# Side-chain replacements in a minibinder against a MerR family regulator

The target was a MerR family transcriptional regulator from Actinomycetes.

Target sequence: MRIGELAARAGVSVRALRYYEECGLLRPDRTPAGQREYPDSALDRVLFIRQLFAAGLASRTIVSILPCVDSGSLRADQLALLTVELGNIENQIAALSRTRERLVALIDSAAVSAG

Starting binder sequence: SSSSESEARRGWLIFAQLILIAIAVLRVREAIEAGDDERAERLERALQRKIRKLRRFRGGELGDLSQEEKARFLFS

Here is the predicted structure of the unmutated complex.
Amino acid sequence: MRIGELAARAGVSVRALRYYEECGLLRPDRTPAGQREYPDSALDRVLFIRQLFAAGLASRTIVSILPCVDSGSLRADQLALLTVELGNIENQIAALSRTRERLVALIDSAAVSAG
Amino acid sequence: SSSSESEARRGWLIFAQLILIAIAVLRVREAIEAGDDERAERLERALQRKIRKLRRFRGGELGDLSQEEKARFLFS
């Protein structure tokens, strides 16, 4: 697809796509006429890059992440390990949330008692 | 068109979402440690939405959507 179609489908500006190319995050092919051309997989990549920037990552960091994802050939065992790590992360979030709630309650109780 | 290409795209989308979820967890931890309760709650809600979307995608609940619509759902 051409850059204008990719921009429209991804909900970004053409300027954003040129910026991604400049940063080394997106590499178009060239037609015989020298125009930028993108595979269908470029849509998913642009949507992912947007989310990485929205998470506050610098472009340099994103450049290092994309090869890990693009290998797409992460072994099935590596994907299984990441799935287990997700479960562990969810448990850690729940535990931290409970700790915060307990601390807030203690602080509120101490403030009342200090009167 | 090819089923192996569709499986590769599915795997790529799942792994991309797991990376975003891991980053989101780190941002929630940072907000909690900073005592920024409003930011922490907002980030936790967004994280839980992303986890639910990934579960629905992996569970086949989006079967009628196109590949593009599935990607938009995951990245929305």

Every structure and outcome here reflects a prediction model's view of the interface, not a laboratory measurement.

## Step 1: L26I

The replacement L26I, in the binder's first helix, ranked about level with the starting design, which remained the baseline. Neither leucine nor its isomer isoleucine kept a lasting contact with the target, so moving the side chain's branch point probably mattered little.

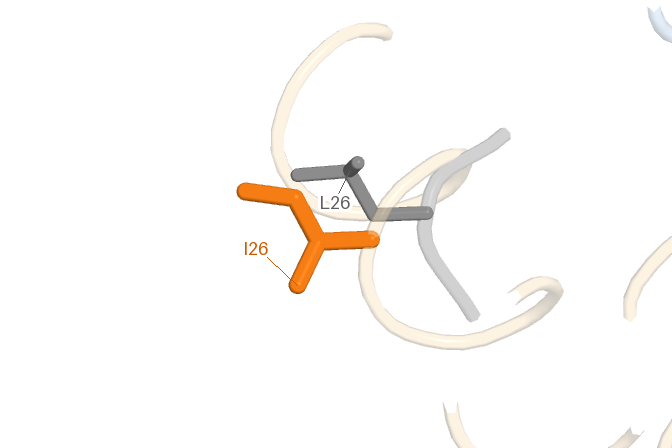
Binder L26I, with the old side chain gray and the new one orange; target residues, blue in close-ups, are too distant to appear here. In every panel, a dashed line is a polar contact in that particular model; the description keeps to bonds found in a majority of the models.

## Step 2: L20S

Computed binding fell sharply with L20S, also in helix 1. Leucine had nestled against target F48, Q51 and L52, whereas the serine variant could not be placed reliably. A small hydroxyl side chain probably left this largely hydrophobic patch uncovered. Leucine stayed.

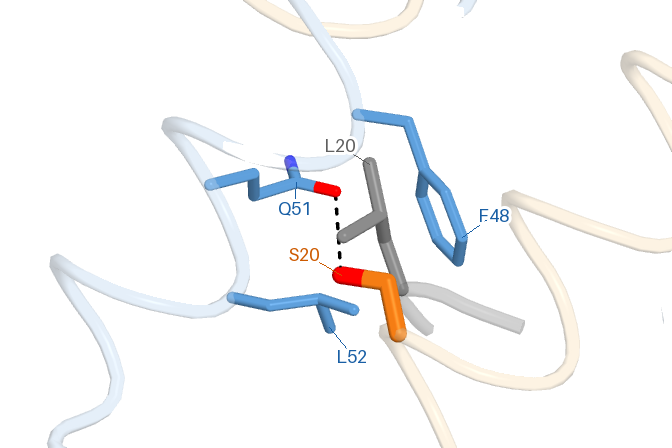
Binder L20S beside target F48, Q51 and L52.

## Step 3: R72T

R72T, in helix 3, came out behind in the prediction and was dropped. The binder's arginine had lain against target R9 and hydrogen-bonded to its backbone. Threonine, presumably too short to reach, held no stable contact. Binder I23 newly met target L57, and binder F75 met target D44, but these gains did not compensate.

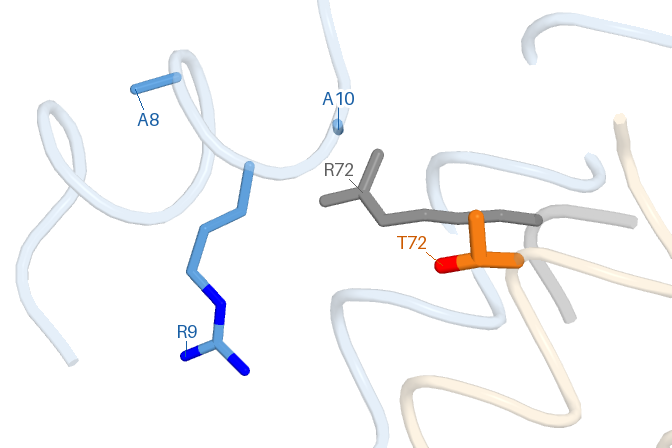
Binder R72T near target A8, R9 and A10.

## Step 4: I51L

In helix 2, I51L left computed binding essentially unchanged and was not adopted. Isoleucine had only grazed target E90, while leucine rested on target I93. Binder I23 also reached target L57, and binder R58 hydrogen-bonded to target T83 and leaned on L86. Additional contacts alone did not make a better design.

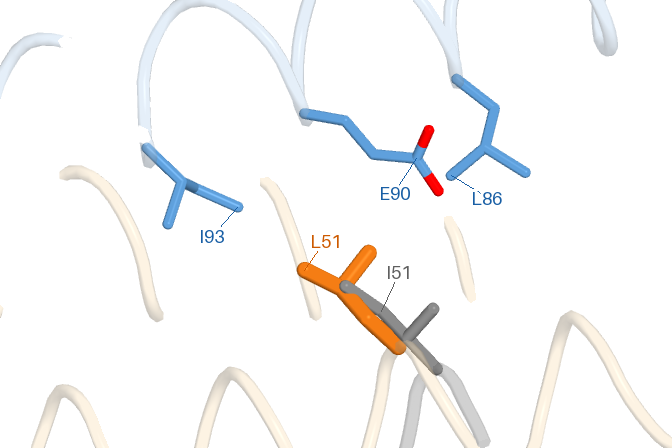
Binder I51L with target L86, E90 and I93.

## Step 5: L20W

L20W ranked far worse than the baseline and was discarded. Leucine's fit against target F48, Q51 and L52 gave way to an uncertain binding arrangement. Tryptophan's rigid double ring may have been too bulky. Together with the serine result, this suggested a site suited to a medium-sized hydrophobic side chain.

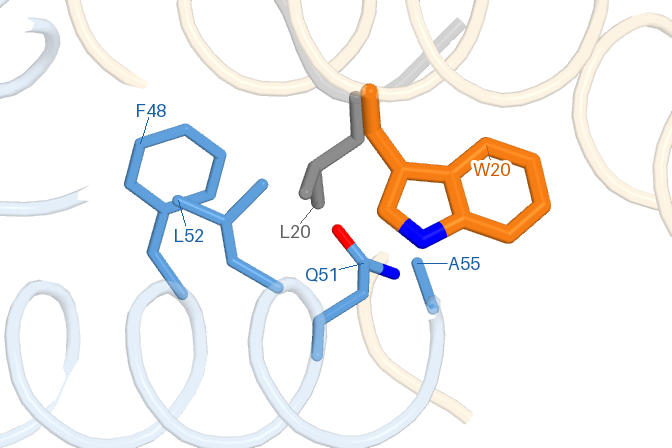
Binder L20W beside target F48, Q51, L52 and A55.

## Step 6: W12E

By the model, W12E in helix 1 made the design much less likely to bind, so tryptophan stayed. Its ring had covered target D44, R45, F48 and V69, with a hydrogen bond to D70. With glutamate, no dependable placement emerged. Losing the broad aromatic surface and bringing a negative charge near two aspartates could both have contributed.

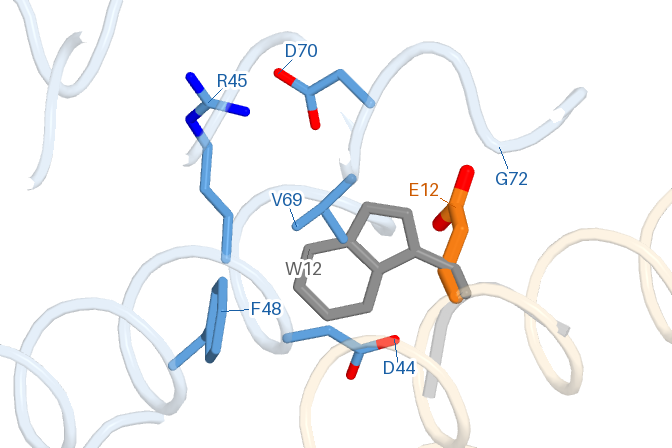
Binder W12E, overlaid on the earlier design's pose, with target D44, R45, F48, V69 and D70.

## Step 7: I51M

I51M finished roughly even with the baseline and was set aside. The flexible methionine lay against target E90 and I93, where isoleucine had merely brushed E90. As with leucine, closer contact brought no predicted benefit, suggesting that this position tolerated several aliphatic shapes.

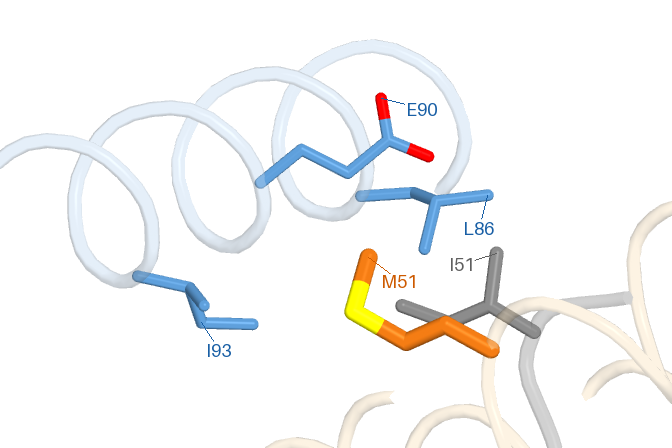
Binder I51M near target L86, E90 and I93.

## Step 8: W12H

W12H was inferior by the score and was not kept. Tryptophan's contacts around target F48 and V69 were exchanged for a complex that the model could not settle with confidence. The setback was smaller than with glutamate, perhaps because histidine retained a flat, usually neutral ring, though one too small to cover the same surface.

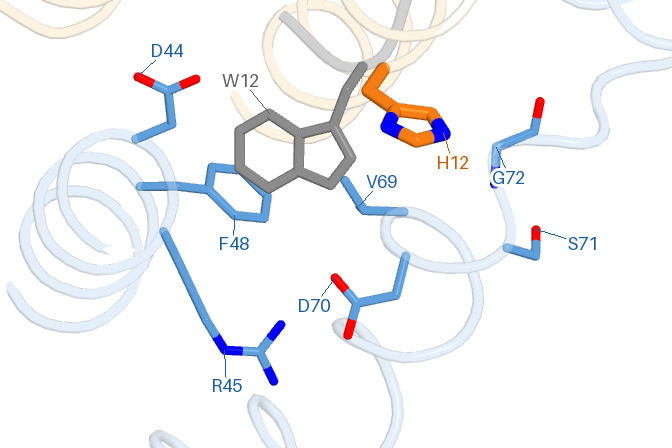
Binder W12H among target residues including D44, R45, F48, V69 and D70.

## Step 9: A16I

The helix 1 replacement A16I came out far behind in the prediction, and alanine was retained. Its methyl group had sat directly against target F48, while the isoleucine variant had no trustworthy placement. A larger, branched side chain probably could not fit where the helix approached the target so closely.

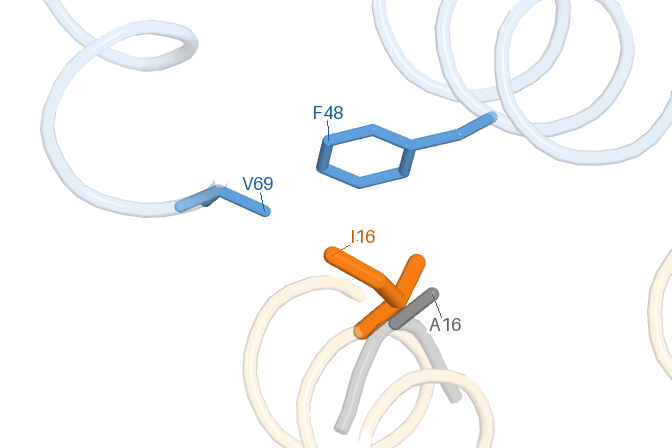
Binder A16I beside target F48 and V69.

## Step 10: R29L

Computed binding went down with R29L in helix 1, leaving the baseline as it was. Arginine had hydrogen-bonded to target Q92, but leucine only skimmed target I93. Binder F75 gained contact with target D44, while binder R72 stopped resting against target R9. The loss of a long, polar side chain plausibly explained the decline.

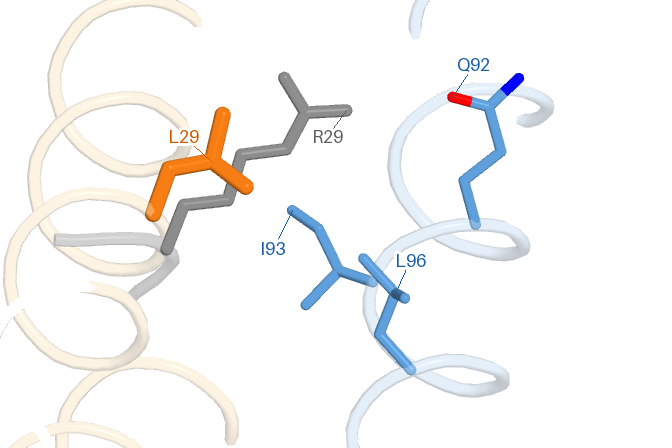
Binder R29L with target Q92, I93 and L96.

## Step 11: L18F

L18F, in helix 1, ranked neither better nor worse and was not carried forward. Leucine had touched target L86, and phenylalanine spanned both L82 and L86. This hydrophobic surface apparently had room for a ring without favoring one.

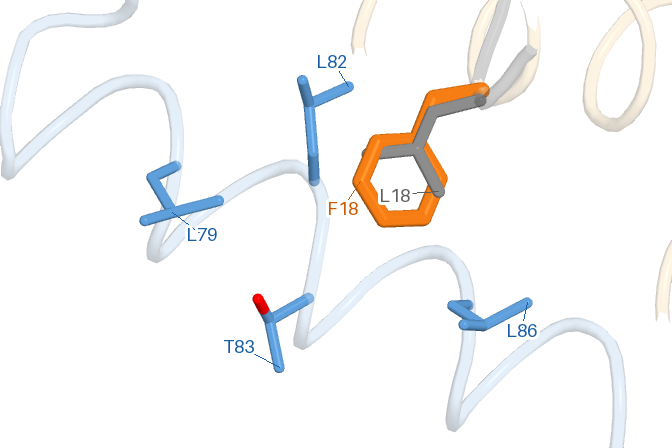
Binder L18F near target L79, L82, T83 and L86.

## Step 12: F15N

F15N, in helix 1, came out ahead in the prediction and became the baseline. Phenylalanine had contacted target V69, L74 and L82, of which asparagine kept only V69. The binder shifted, bringing its I23 against target L57, while its R72 lost packing against target R9.

The contacts did not readily explain the gain. One possibility was that removing the bulky ring let the helix settle more comfortably.

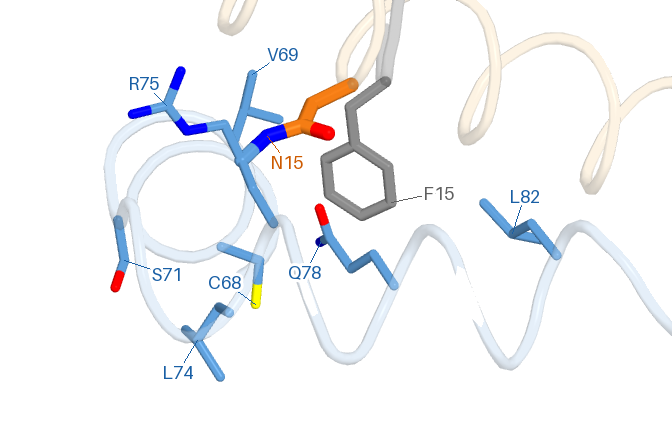
Binder F15N among target residues including C68, V69, L74 and L82.

## Step 13: R52E

On the new baseline, R52E in helix 2 made no appreciable difference to computed binding and was left out. Neither side chain engaged the target consistently, which probably explained why even a charge reversal was tolerated.

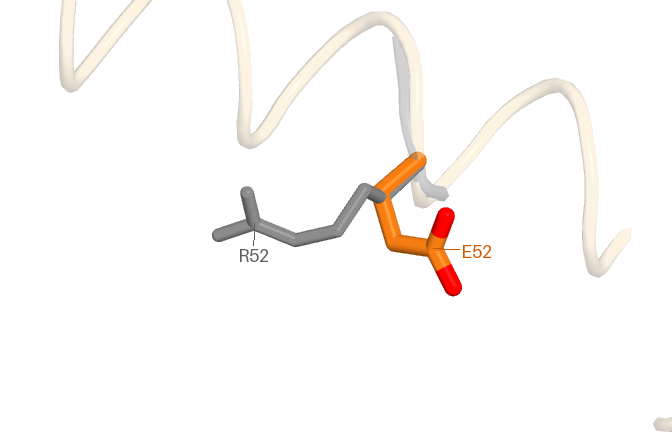
Binder R52E, with the old binder overlaid on the new pose and no target residue near enough to draw.

## Step 14: R29G

R29G ranked far worse and was rejected. In this baseline, binder R29 formed a salt bridge with target E85. Glycine offered no lasting contact, and binder I23 also lost its hold on target L57. Like leucine earlier, glycine removed a polar link, and its flexibility may additionally have weakened the helix.

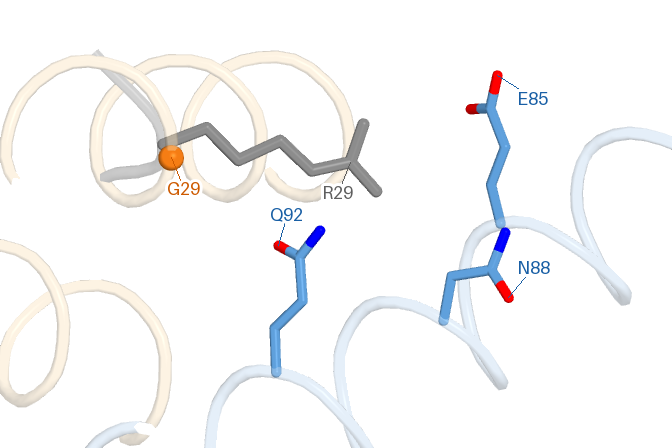
Binder R29G near target E85, N88 and Q92.

## Step 15: E30M

With E30M in helix 1, the design was more likely to bind, by the model, and the replacement joined F15N in the baseline. Glutamate had made no persistent contact, whereas methionine lay across target T83, L86, G87 and E90. An uncharged, flexible chain probably suited this patch better than an acid, which target E90 could repel.

The binder shifted again. Its N15 gained a hydrogen bond to the backbone of target V69, its I19 exchanged target I65 for C68, and its I23 moved from target L57 to L82. Binder R27 lost its hydrogen bond to the backbone of target A55. The benefit may therefore have come partly from this wider rearrangement.

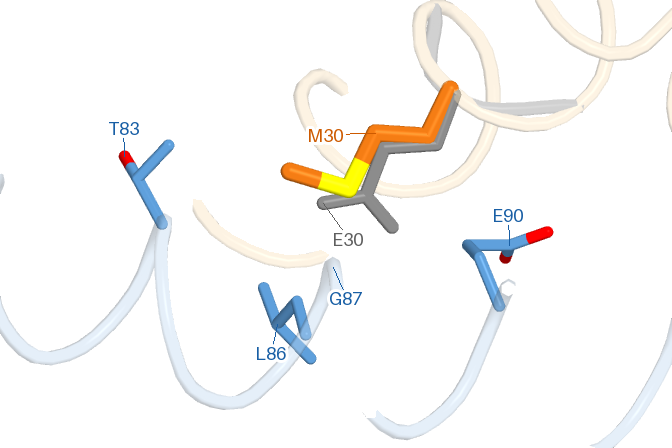
Binder E30M, with the old binder overlaid on the new pose, beside target T83, L86, G87 and E90.

## Step 16: L26I

Repeated on the updated baseline, L26I again ranked about the same and was not kept. Position 26 now touched target L86, unlike in step 1, but either isomer supplied that hydrophobic contact.

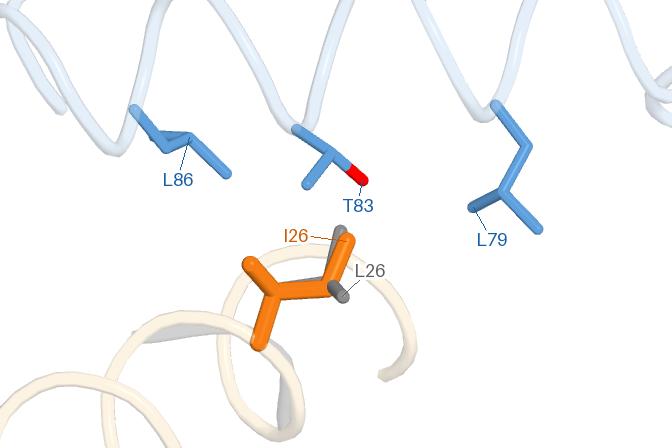
Binder L26I near target L79, T83 and L86.

## The resulting design

The best design carried F15N and E30M. It ranked far better than the start, and its interface was predicted with confidence.

Final binder sequence: SSSSESEARRGWLINAQLILIAIAVLRVRMAIEAGDDERAERLERALQRKIRKLRRFRGGELGDLSQEEKARFLFS

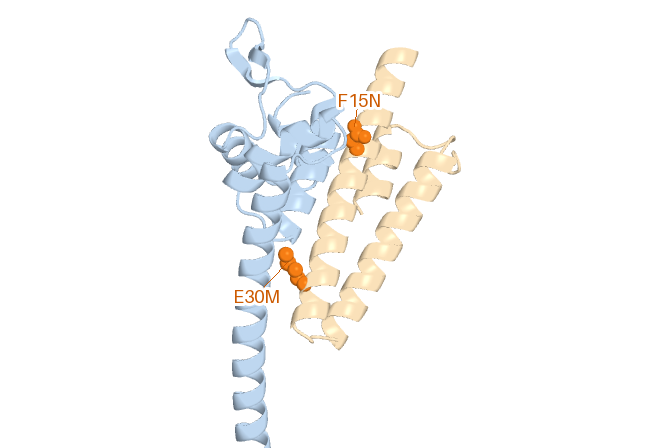
The whole final complex, with the target pale blue, the binder pale orange and the side chains changed by F15N and E30M as orange spheres.

## What this target wants from a binder

The predictions favored a first helix fitted closely around target F48, with a broad aromatic residue at binder position 12, a small one at 16 and a medium-sized hydrophobic one at 20. They also preferred asparagine to phenylalanine at 15, beside target V69, and methionine to glutamate at 30, where it joined binder I23, L26 and R27 around target L86.

Polar links surrounded this core. In the final model, binder R9, R39 and E68 formed salt bridges with target D44, E90 and R9, respectively, and binder F75 covered target L47, F48 and Q51, although none of these positions was varied. Arginine was favored at binder position 72, where it reached the target's backbone, and in both tests at 29, though R29 was not among the final contacts.

The changes to avoid, by the model, were an acid or smaller ring at binder position 12, added bulk at 16, a small polar or oversized residue at 20, and shorter side chains at 29 or 72. The replacements tried at 18, 26, 51 and 52 offered no predicted advantage, even when they added contacts.